Edits to a nanobody directed at an Smr domain-containing protein

The starting design was a 120-residue nanobody (VHH), modelled with its three CDR loops against a helix and a neighbouring loop of an Smr domain-containing protein from the Terrabacteria group. All structures were computed, and each statement about binding is a prediction from a modelled interface, not a measurement.

Target sequence (possibly one domain of the protein): MPPNTTPTEIYIRHLTVDEALYRLEPFLDKAFKAAHTEVRIIHGKGAGVLRDAVHQLLSDHPLVRAYQTALPNDGDTGVTIANLDT

Starting design: QVQLVESGGGLVQPGGSLRLSCAASGFTLSDDYTTWVRQAPGKGPEWIAVIIYDVIKDRTDSTKGRFTISRDNAKNTLYLQMTSLKPEDTALYYCAKILGWILPHNYDYRGPGTQVTVSS

Computed backbone of the complex, before any changes:
Amino acid sequence: MPPNTTPTEIYIRHLTVDEALYRLEPFLDKAFKAAHTEVRIIHGKGAGVLRDAVHQLLSDHPLVRAYQTALPNDGDTGVTIANLDT
Amino acid sequence: QVQLVESGGGLVQPGGSLRLSCAASGFTLSDDYTTWVRQAPGKGPEWIAVIIYDVIKDRTDSTKGRFTISRDNAKNTLYLQMTSLKPEDTALYYCAKILGWILPHNYDYRGPGTQVTVSS
């Protein structure tokens, strides 16, 4: 089988909430179709507005089983890890 | 081109069961977000459950455990199995296709619906 080149992380730092969520939708769908069980969403620390919007989306999304903040040495509060319901 | 046609509604007594069908054409059910929605007179639409690929997410607490969404890929048909029906379940039931989870709602396609009436 060819190698799976579908990305497992997305960089949305510095985007507006609307633009970030618009990019997240196809990213999550493609990652699920590629059978990735875990993806990284790099939104940055900032004031937390973008992180909070991402968490709200992930909590409601049918393809997302769970999400959590990345470990301190792996992006901390600037990165969210989403587990897909593959 | 996209078409959804519901069937299986009718009059049923409280505690009864019904199986609703939604025949889809113009797209492949397994490739898109699809849902059963109900709307009672004077109320807003209520999403019952969403299915995408092999993942199901229940959306309405009062039907959870009683209503089960499923799909037959060979027939390109969506089902809603309803059990333990109550008068409060009386509504127009329709299936809908959603282009994306986050995208604007104007991309939805829906069928004309099938009436379910639960009454003694």
């Amino acid at each position: 089988m060819p190698p799976n080149t579908t990305p497992t992380e997305i960089y949305i730092r510095h985007l507006t909430v609307d633009e970030a969520l618009y990019r997240l939708e196809p990213f999550l769908d493609k990652a699920f179709k590629a059978a990735h069980t875990e993806v990284r969403i790099i939104h940055g620390k900032g004031a937390g507005v973008l992180r909070d919007a991402v968490h709200q989306l992930l909590s409601d999304h049918p393809l997302v089983r769970a999400y959590q903040t990345a470990l301190p040495n792996d992006g901390d509060t600037g990165v969210t890890i989403a587990n897909l319901d593959t | 081109q996209v078409q959804l046609v519901e069937s299986g509604g009718g009059l049923v007594q409280p505690g009864g069961s019904l199986r609703l069908s939604c025949a889809a054409s113009g797209f492949t059910l397994s490739d898109d977000y699809t849902t059963w929605v109900r709307q009672a007179p004077g109320k807003g639409p209520e999403w019952i459950a969403v299915i995408i690929y092999d993942v199901i997410k229940d959306r309405t607490d009062s039907t959870k455990g009683r209503f089960t969404i499923s799909r037959d890929n060979a027939k390109n048909t969506l089902y809603l199995q309803m059990t333990s029906l109550k008068p409060e379940d009386t509504a127009l039931y329709y299936c809908a296709k959603i282009l994306g989870w986050i995208l604007p709602h104007n991309y939805d396609y829906r069928g004309p619906g099938t009436q379910v009436t639960v009454s003694s």

Residues are numbered sequentially along each chain, not by an antibody scheme. Binder Y33 in CDR1 and I52, Y53 and V55 in CDR2 covered a hydrophobic patch formed by target F32, P62 and L63, while binder K57 and R59 paired with target D60. In CDR3, W101 lay along target D60, H61 and P62, and the backbone of W101 and I102 hydrogen-bonded to E25 on the target helix.

The first candidate, Y33N, replaced a CDR1 tyrosine that rested on target P62. Predicted binding was reduced, and the edit was dropped. The complex could not be placed reliably, but asparagine probably offered too little surface to stand in for a ring lying against proline.

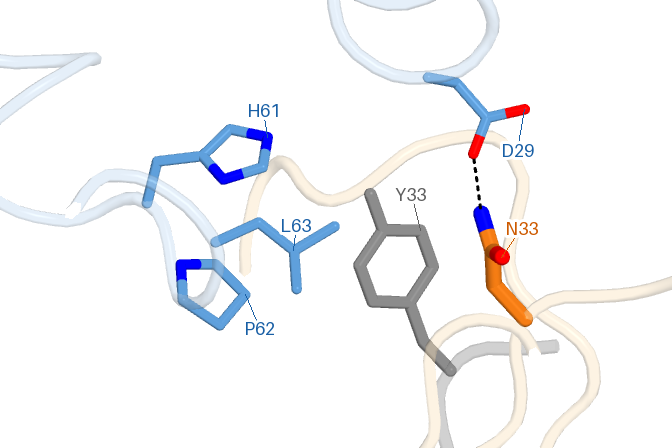
Y33N near target D29, H61, P62 and L63, with the old side chain gray, the new one orange and target residues blue. Each close-up shows one of several predicted models, with close polar atoms joined by dashes; the text follows the consensus of the predictions, so the two can differ.

In CDR3, I102V shortened a residue that touched target L21, E25 and L57. Predicted binding was essentially unchanged, so the starting design stayed. Valine still met L21 and E25, and the loss of the L57 contact and the backbone hydrogen bond to E25 apparently cost little.

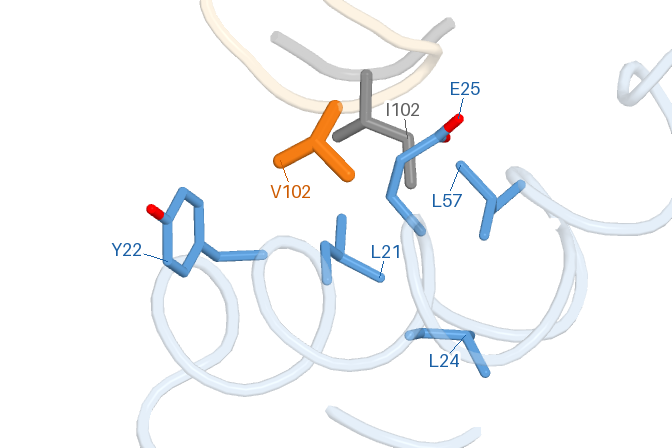
I102V beside target L21, Y22, L24, E25 and L57.

G100R placed arginine at a CDR3 glycine that only grazed target E25. This left predicted binding about the same and was not kept. The arginine formed a salt bridge with E25, lay against target Y22 and P26, and hydrogen-bonded to the Y22 backbone. Binder K57 meanwhile lost its salt bridge to target D60, which may have offset those gains.

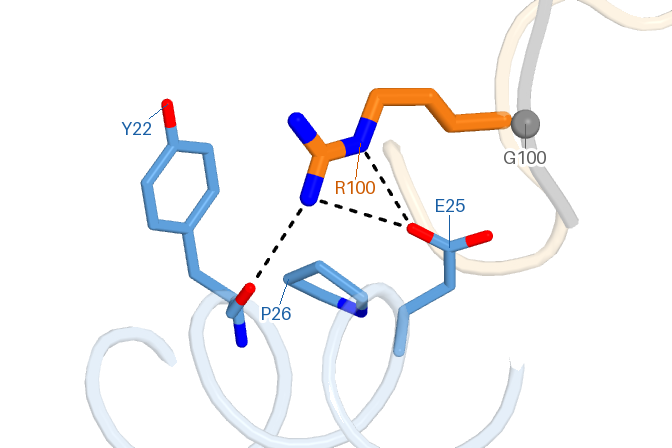
G100R with target Y22, E25 and P26.

I52A trimmed a CDR2 side chain that sat against target P62 and L63. Predicted binding was improved, and this became the best design so far. Alanine kept the P62 contact, binder Y33 reached L63, and binder V50 reached P62. Binder K57 exchanged its D60 salt bridge for a hydrogen bond to the target H61 backbone, and binder I102 left target L57. The smaller residue probably let its neighbours settle around the target loop.

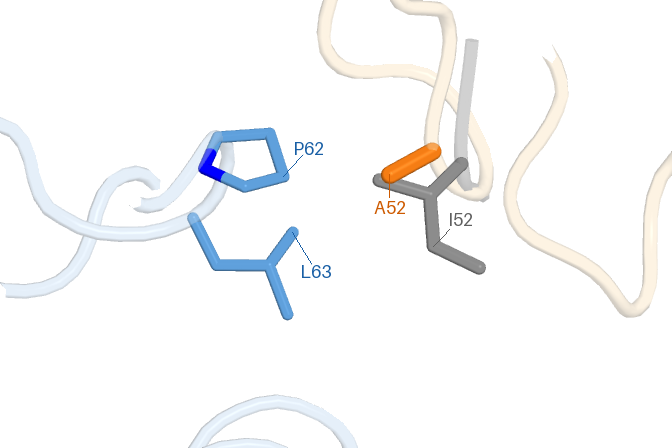
I52A against target P62 and L63.

On that background, Y53R replaced the CDR2 tyrosine that hydrogen-bonded to target D29 and lay against D29, F32, K33 and L63. Predicted binding was sharply reduced, and tyrosine stayed. No dependable pose emerged. Arginine could in principle pair with D29, but it likely covered F32 and L63 less well than an aromatic ring.

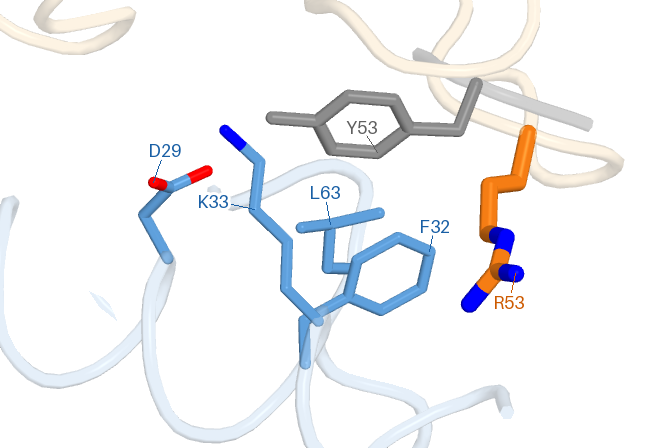
Y53R among target D29, F32, K33 and L63.

Y53E+K57R altered the same tyrosine along with a CDR2 lysine that touched target P62 and hydrogen-bonded to the backbone of target S59 and H61. The pair greatly reduced predicted binding and was discarded. Its placement was uncertain, and neither edit could be blamed alone, although glutamate would remove the ring and bring a like charge near target D29.

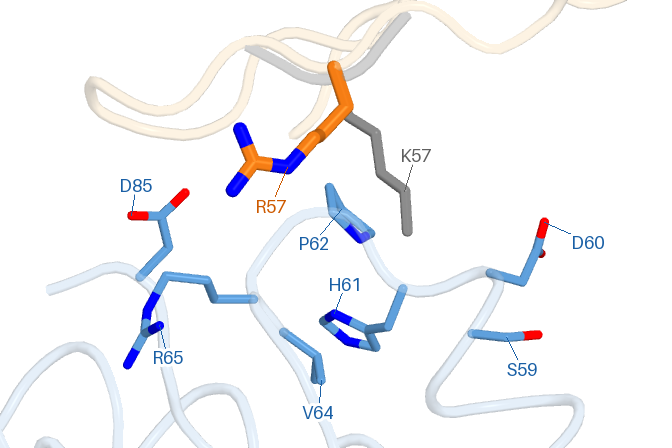
K57R, with the variant laid onto the earlier design's pose, near target S59, D60, H61 and P62.

K57I exchanged that lysine, which lay on P62 and reached the loop's backbone, for a branched hydrophobic residue. Predicted binding was strongly reduced, so lysine was retained. The model gave no trustworthy arrangement. An isoleucine side chain cannot donate hydrogen bonds, and its shape may also have fitted the loop poorly.

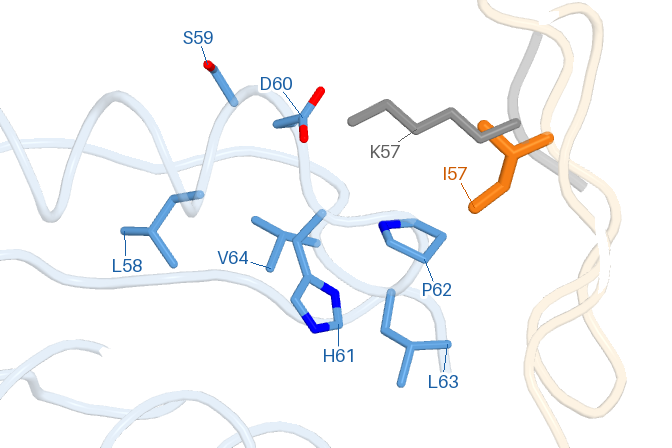
K57I, with the variant laid onto the earlier design's pose, near target S59, D60, H61 and P62.

V55W+L103H changed a CDR2 valine in contact with target F32, L63 and D85, and a CDR3 leucine that now just brushed target Q56. A large reduction in predicted binding followed, and neither edit was kept. No reliable pose was found. Crowding by tryptophan was a plausible cause, but the histidine could not be excluded.

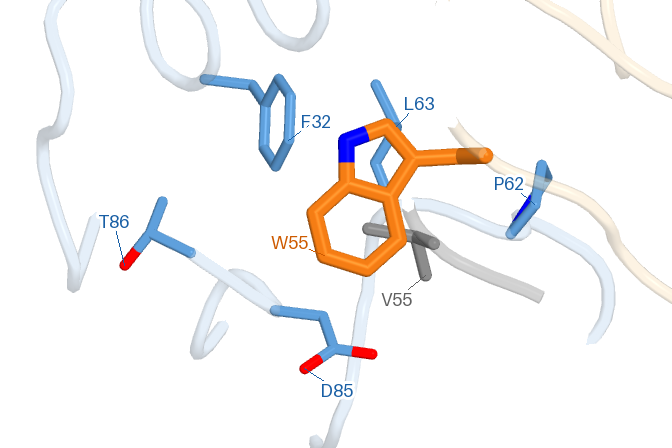
V55W beside target F32, P62, L63, D85 and T86.

Y53K put lysine in place of the tyrosine spanning target D29, F32, K33 and L63. Predicted binding was much reduced, and the candidate was set aside. The complex had no well-defined geometry. As with arginine, a positive charge near D29 seemed a poor substitute for the ring and its hydroxyl.

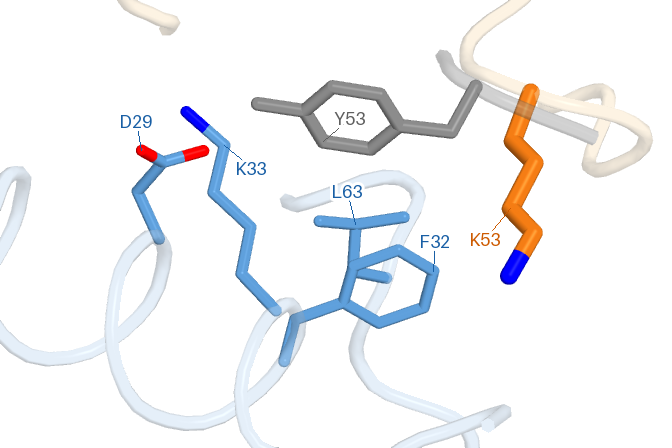
Y53K with target D29, F32, K33 and L63.

G100R+I102V combined two earlier edits on the design carrying A52, where binder G100 skimmed target E25 and binder I102 touched target Y22 while hydrogen-bonding to E25 through its backbone. Together they improved predicted binding, and both entered the best design so far. R100 lay against Y22 and E25, and V102 met target L21 and kept the backbone bond. Neither edit had helped singly in the starting design, so the benefit may have depended on their pairing, on A52, or on both.

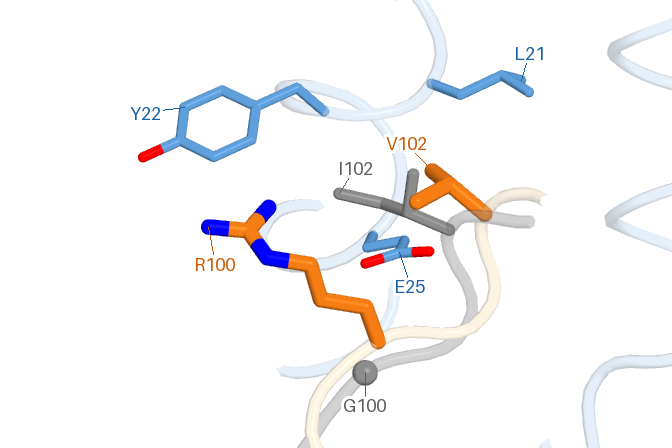
G100R+I102V against target L21, Y22 and E25.

A52I restored the original isoleucine where alanine now touched target P62 and L63. Predicted binding was heavily reduced, and alanine remained. Isoleucine reached the same residues, but binder Y33 lost its contacts with target H61, P62 and L63. This supported the inference that a small residue at position 52 left room for Y33.

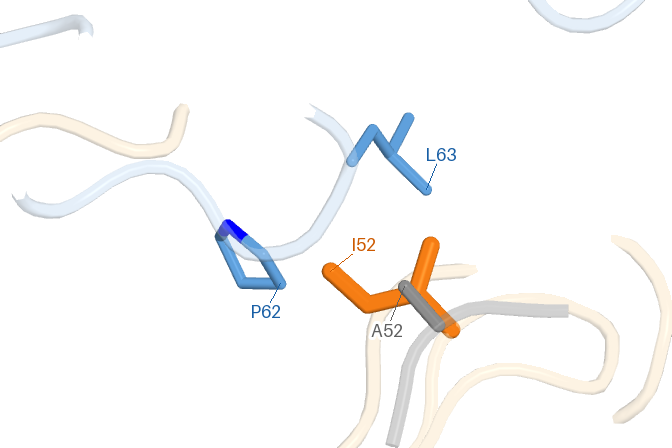
A52I against target P62 and L63.

Y53N introduced a short, neutral amide at the tyrosine that bonded to target D29 and covered F32, K33 and L63. The edit severely reduced predicted binding and was not retained. The binder could not be positioned with confidence. Because an uncharged replacement fared like the charged ones, loss of the ring was the simplest shared explanation.

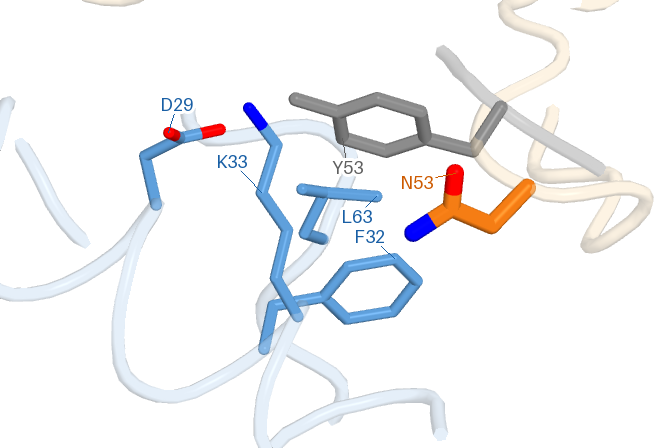
Y53N among target D29, F32, K33 and L63.

V55D+L99K put charges at the valine touching target F32, L63 and D85 and at a CDR3 leucine in marginal contact with target E25. Predicted binding was greatly reduced, and both edits were dropped. No credible pose resulted. Aspartate would be expected to suit neither the hydrophobic patch nor the acidic D85, though its effect was not separated from that of L99K.

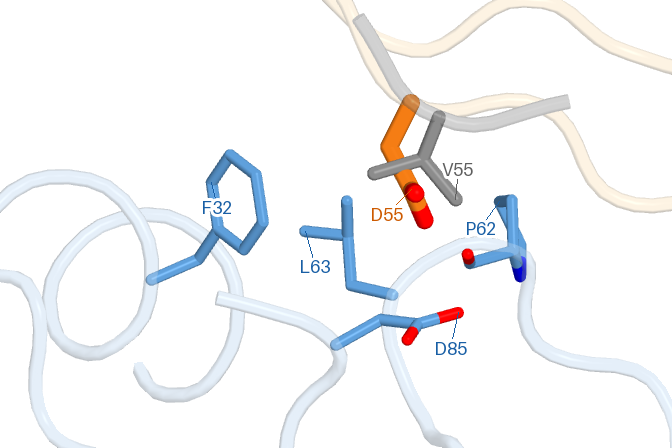
V55D near target F32, P62, L63 and D85.

P104R replaced a CDR3 proline that had no consistent contact with the target. With this edit predicted binding was improved, making the candidate the best design so far. R104 formed a salt bridge with target D60, and binder W101 gained a hydrogen bond to D60 and contact with target L57. These gains apparently outweighed the loss of contacts from binder V50, V55 and K57 to target P62, D85 and S59, respectively.

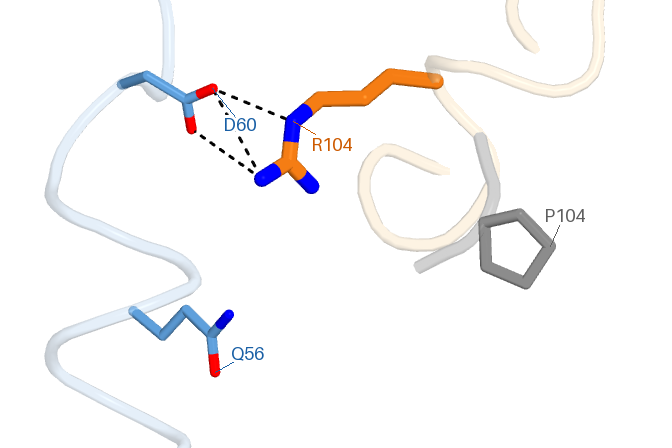
P104R, with the old binder laid onto the new pose, beside target Q56 and D60.

K57H+R100K changed the lysine resting on target P62 and the arginine that lay on target Y22 and now formed a salt bridge with E25. Predicted binding was reduced, so neither edit was carried forward. H57 still met P62, whereas K100 scarcely reached Y22 or E25. The lost salt bridge was a likely contributor, but the two edits were not tested apart.

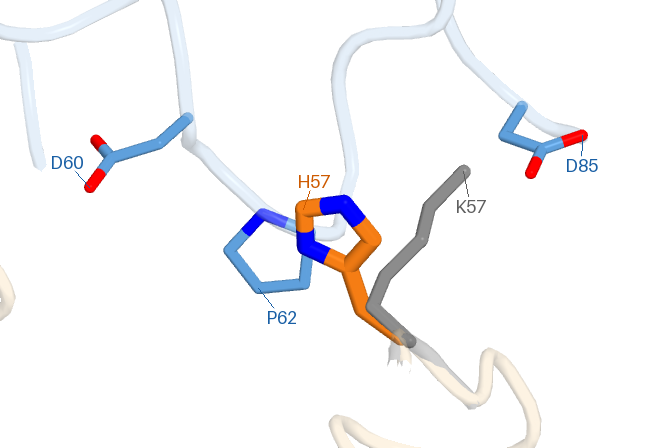
K57H with target D60, P62 and D85.

Y33D replaced the CDR1 tyrosine, which by then hydrogen-bonded to target D29 and contacted D29, H61, P62 and L63. Predicted binding was reduced by a wide margin, and tyrosine was kept. No pose could be trusted. Like asparagine earlier, aspartate lacked the ring, and it may also have been repelled by D29.

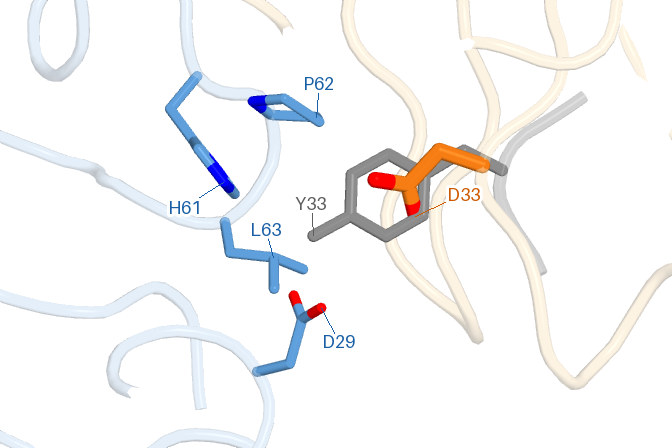
Y33D near target D29, H61, P62 and L63.

The best design overall carried I52A+G100R+I102V+P104R. Its predicted binding was greatly improved over the start, and its interface was modelled with moderate confidence.

Final design: QVQLVESGGGLVQPGGSLRLSCAASGFTLSDDYTTWVRQAPGKGPEWIAVIAYDVIKDRTDSTKGRFTISRDNAKNTLYLQMTSLKPEDTALYYCAKILRWVLRHNYDYRGPGTQVTVSS

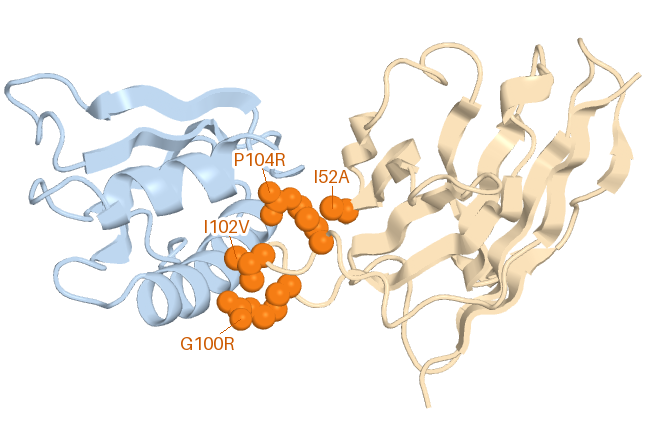
The whole final complex, with the target pale blue, the binder pale orange and side chains that differ from the start as orange spheres.

Against this target, the predictions favor tyrosines at binder positions 33 and 53, which between them cover target F32, P62 and L63 and hydrogen-bond to D29. They favor a small residue at 52, apparently to make room for Y33, along with lysine at 57 and, on evidence from paired edits only, a compact hydrophobic residue at 55. In CDR3 they favor tryptophan at 101 along the target loop and valine at 102 near target L21, both with backbone bonds to E25, flanked by arginines at 100 and 104 that pair with target E25 and D60. They argue against replacing either tyrosine with a charged or small polar residue, adding bulk at 52, placing isoleucine at 57 and, less certainly, putting a large or acidic side chain at 55.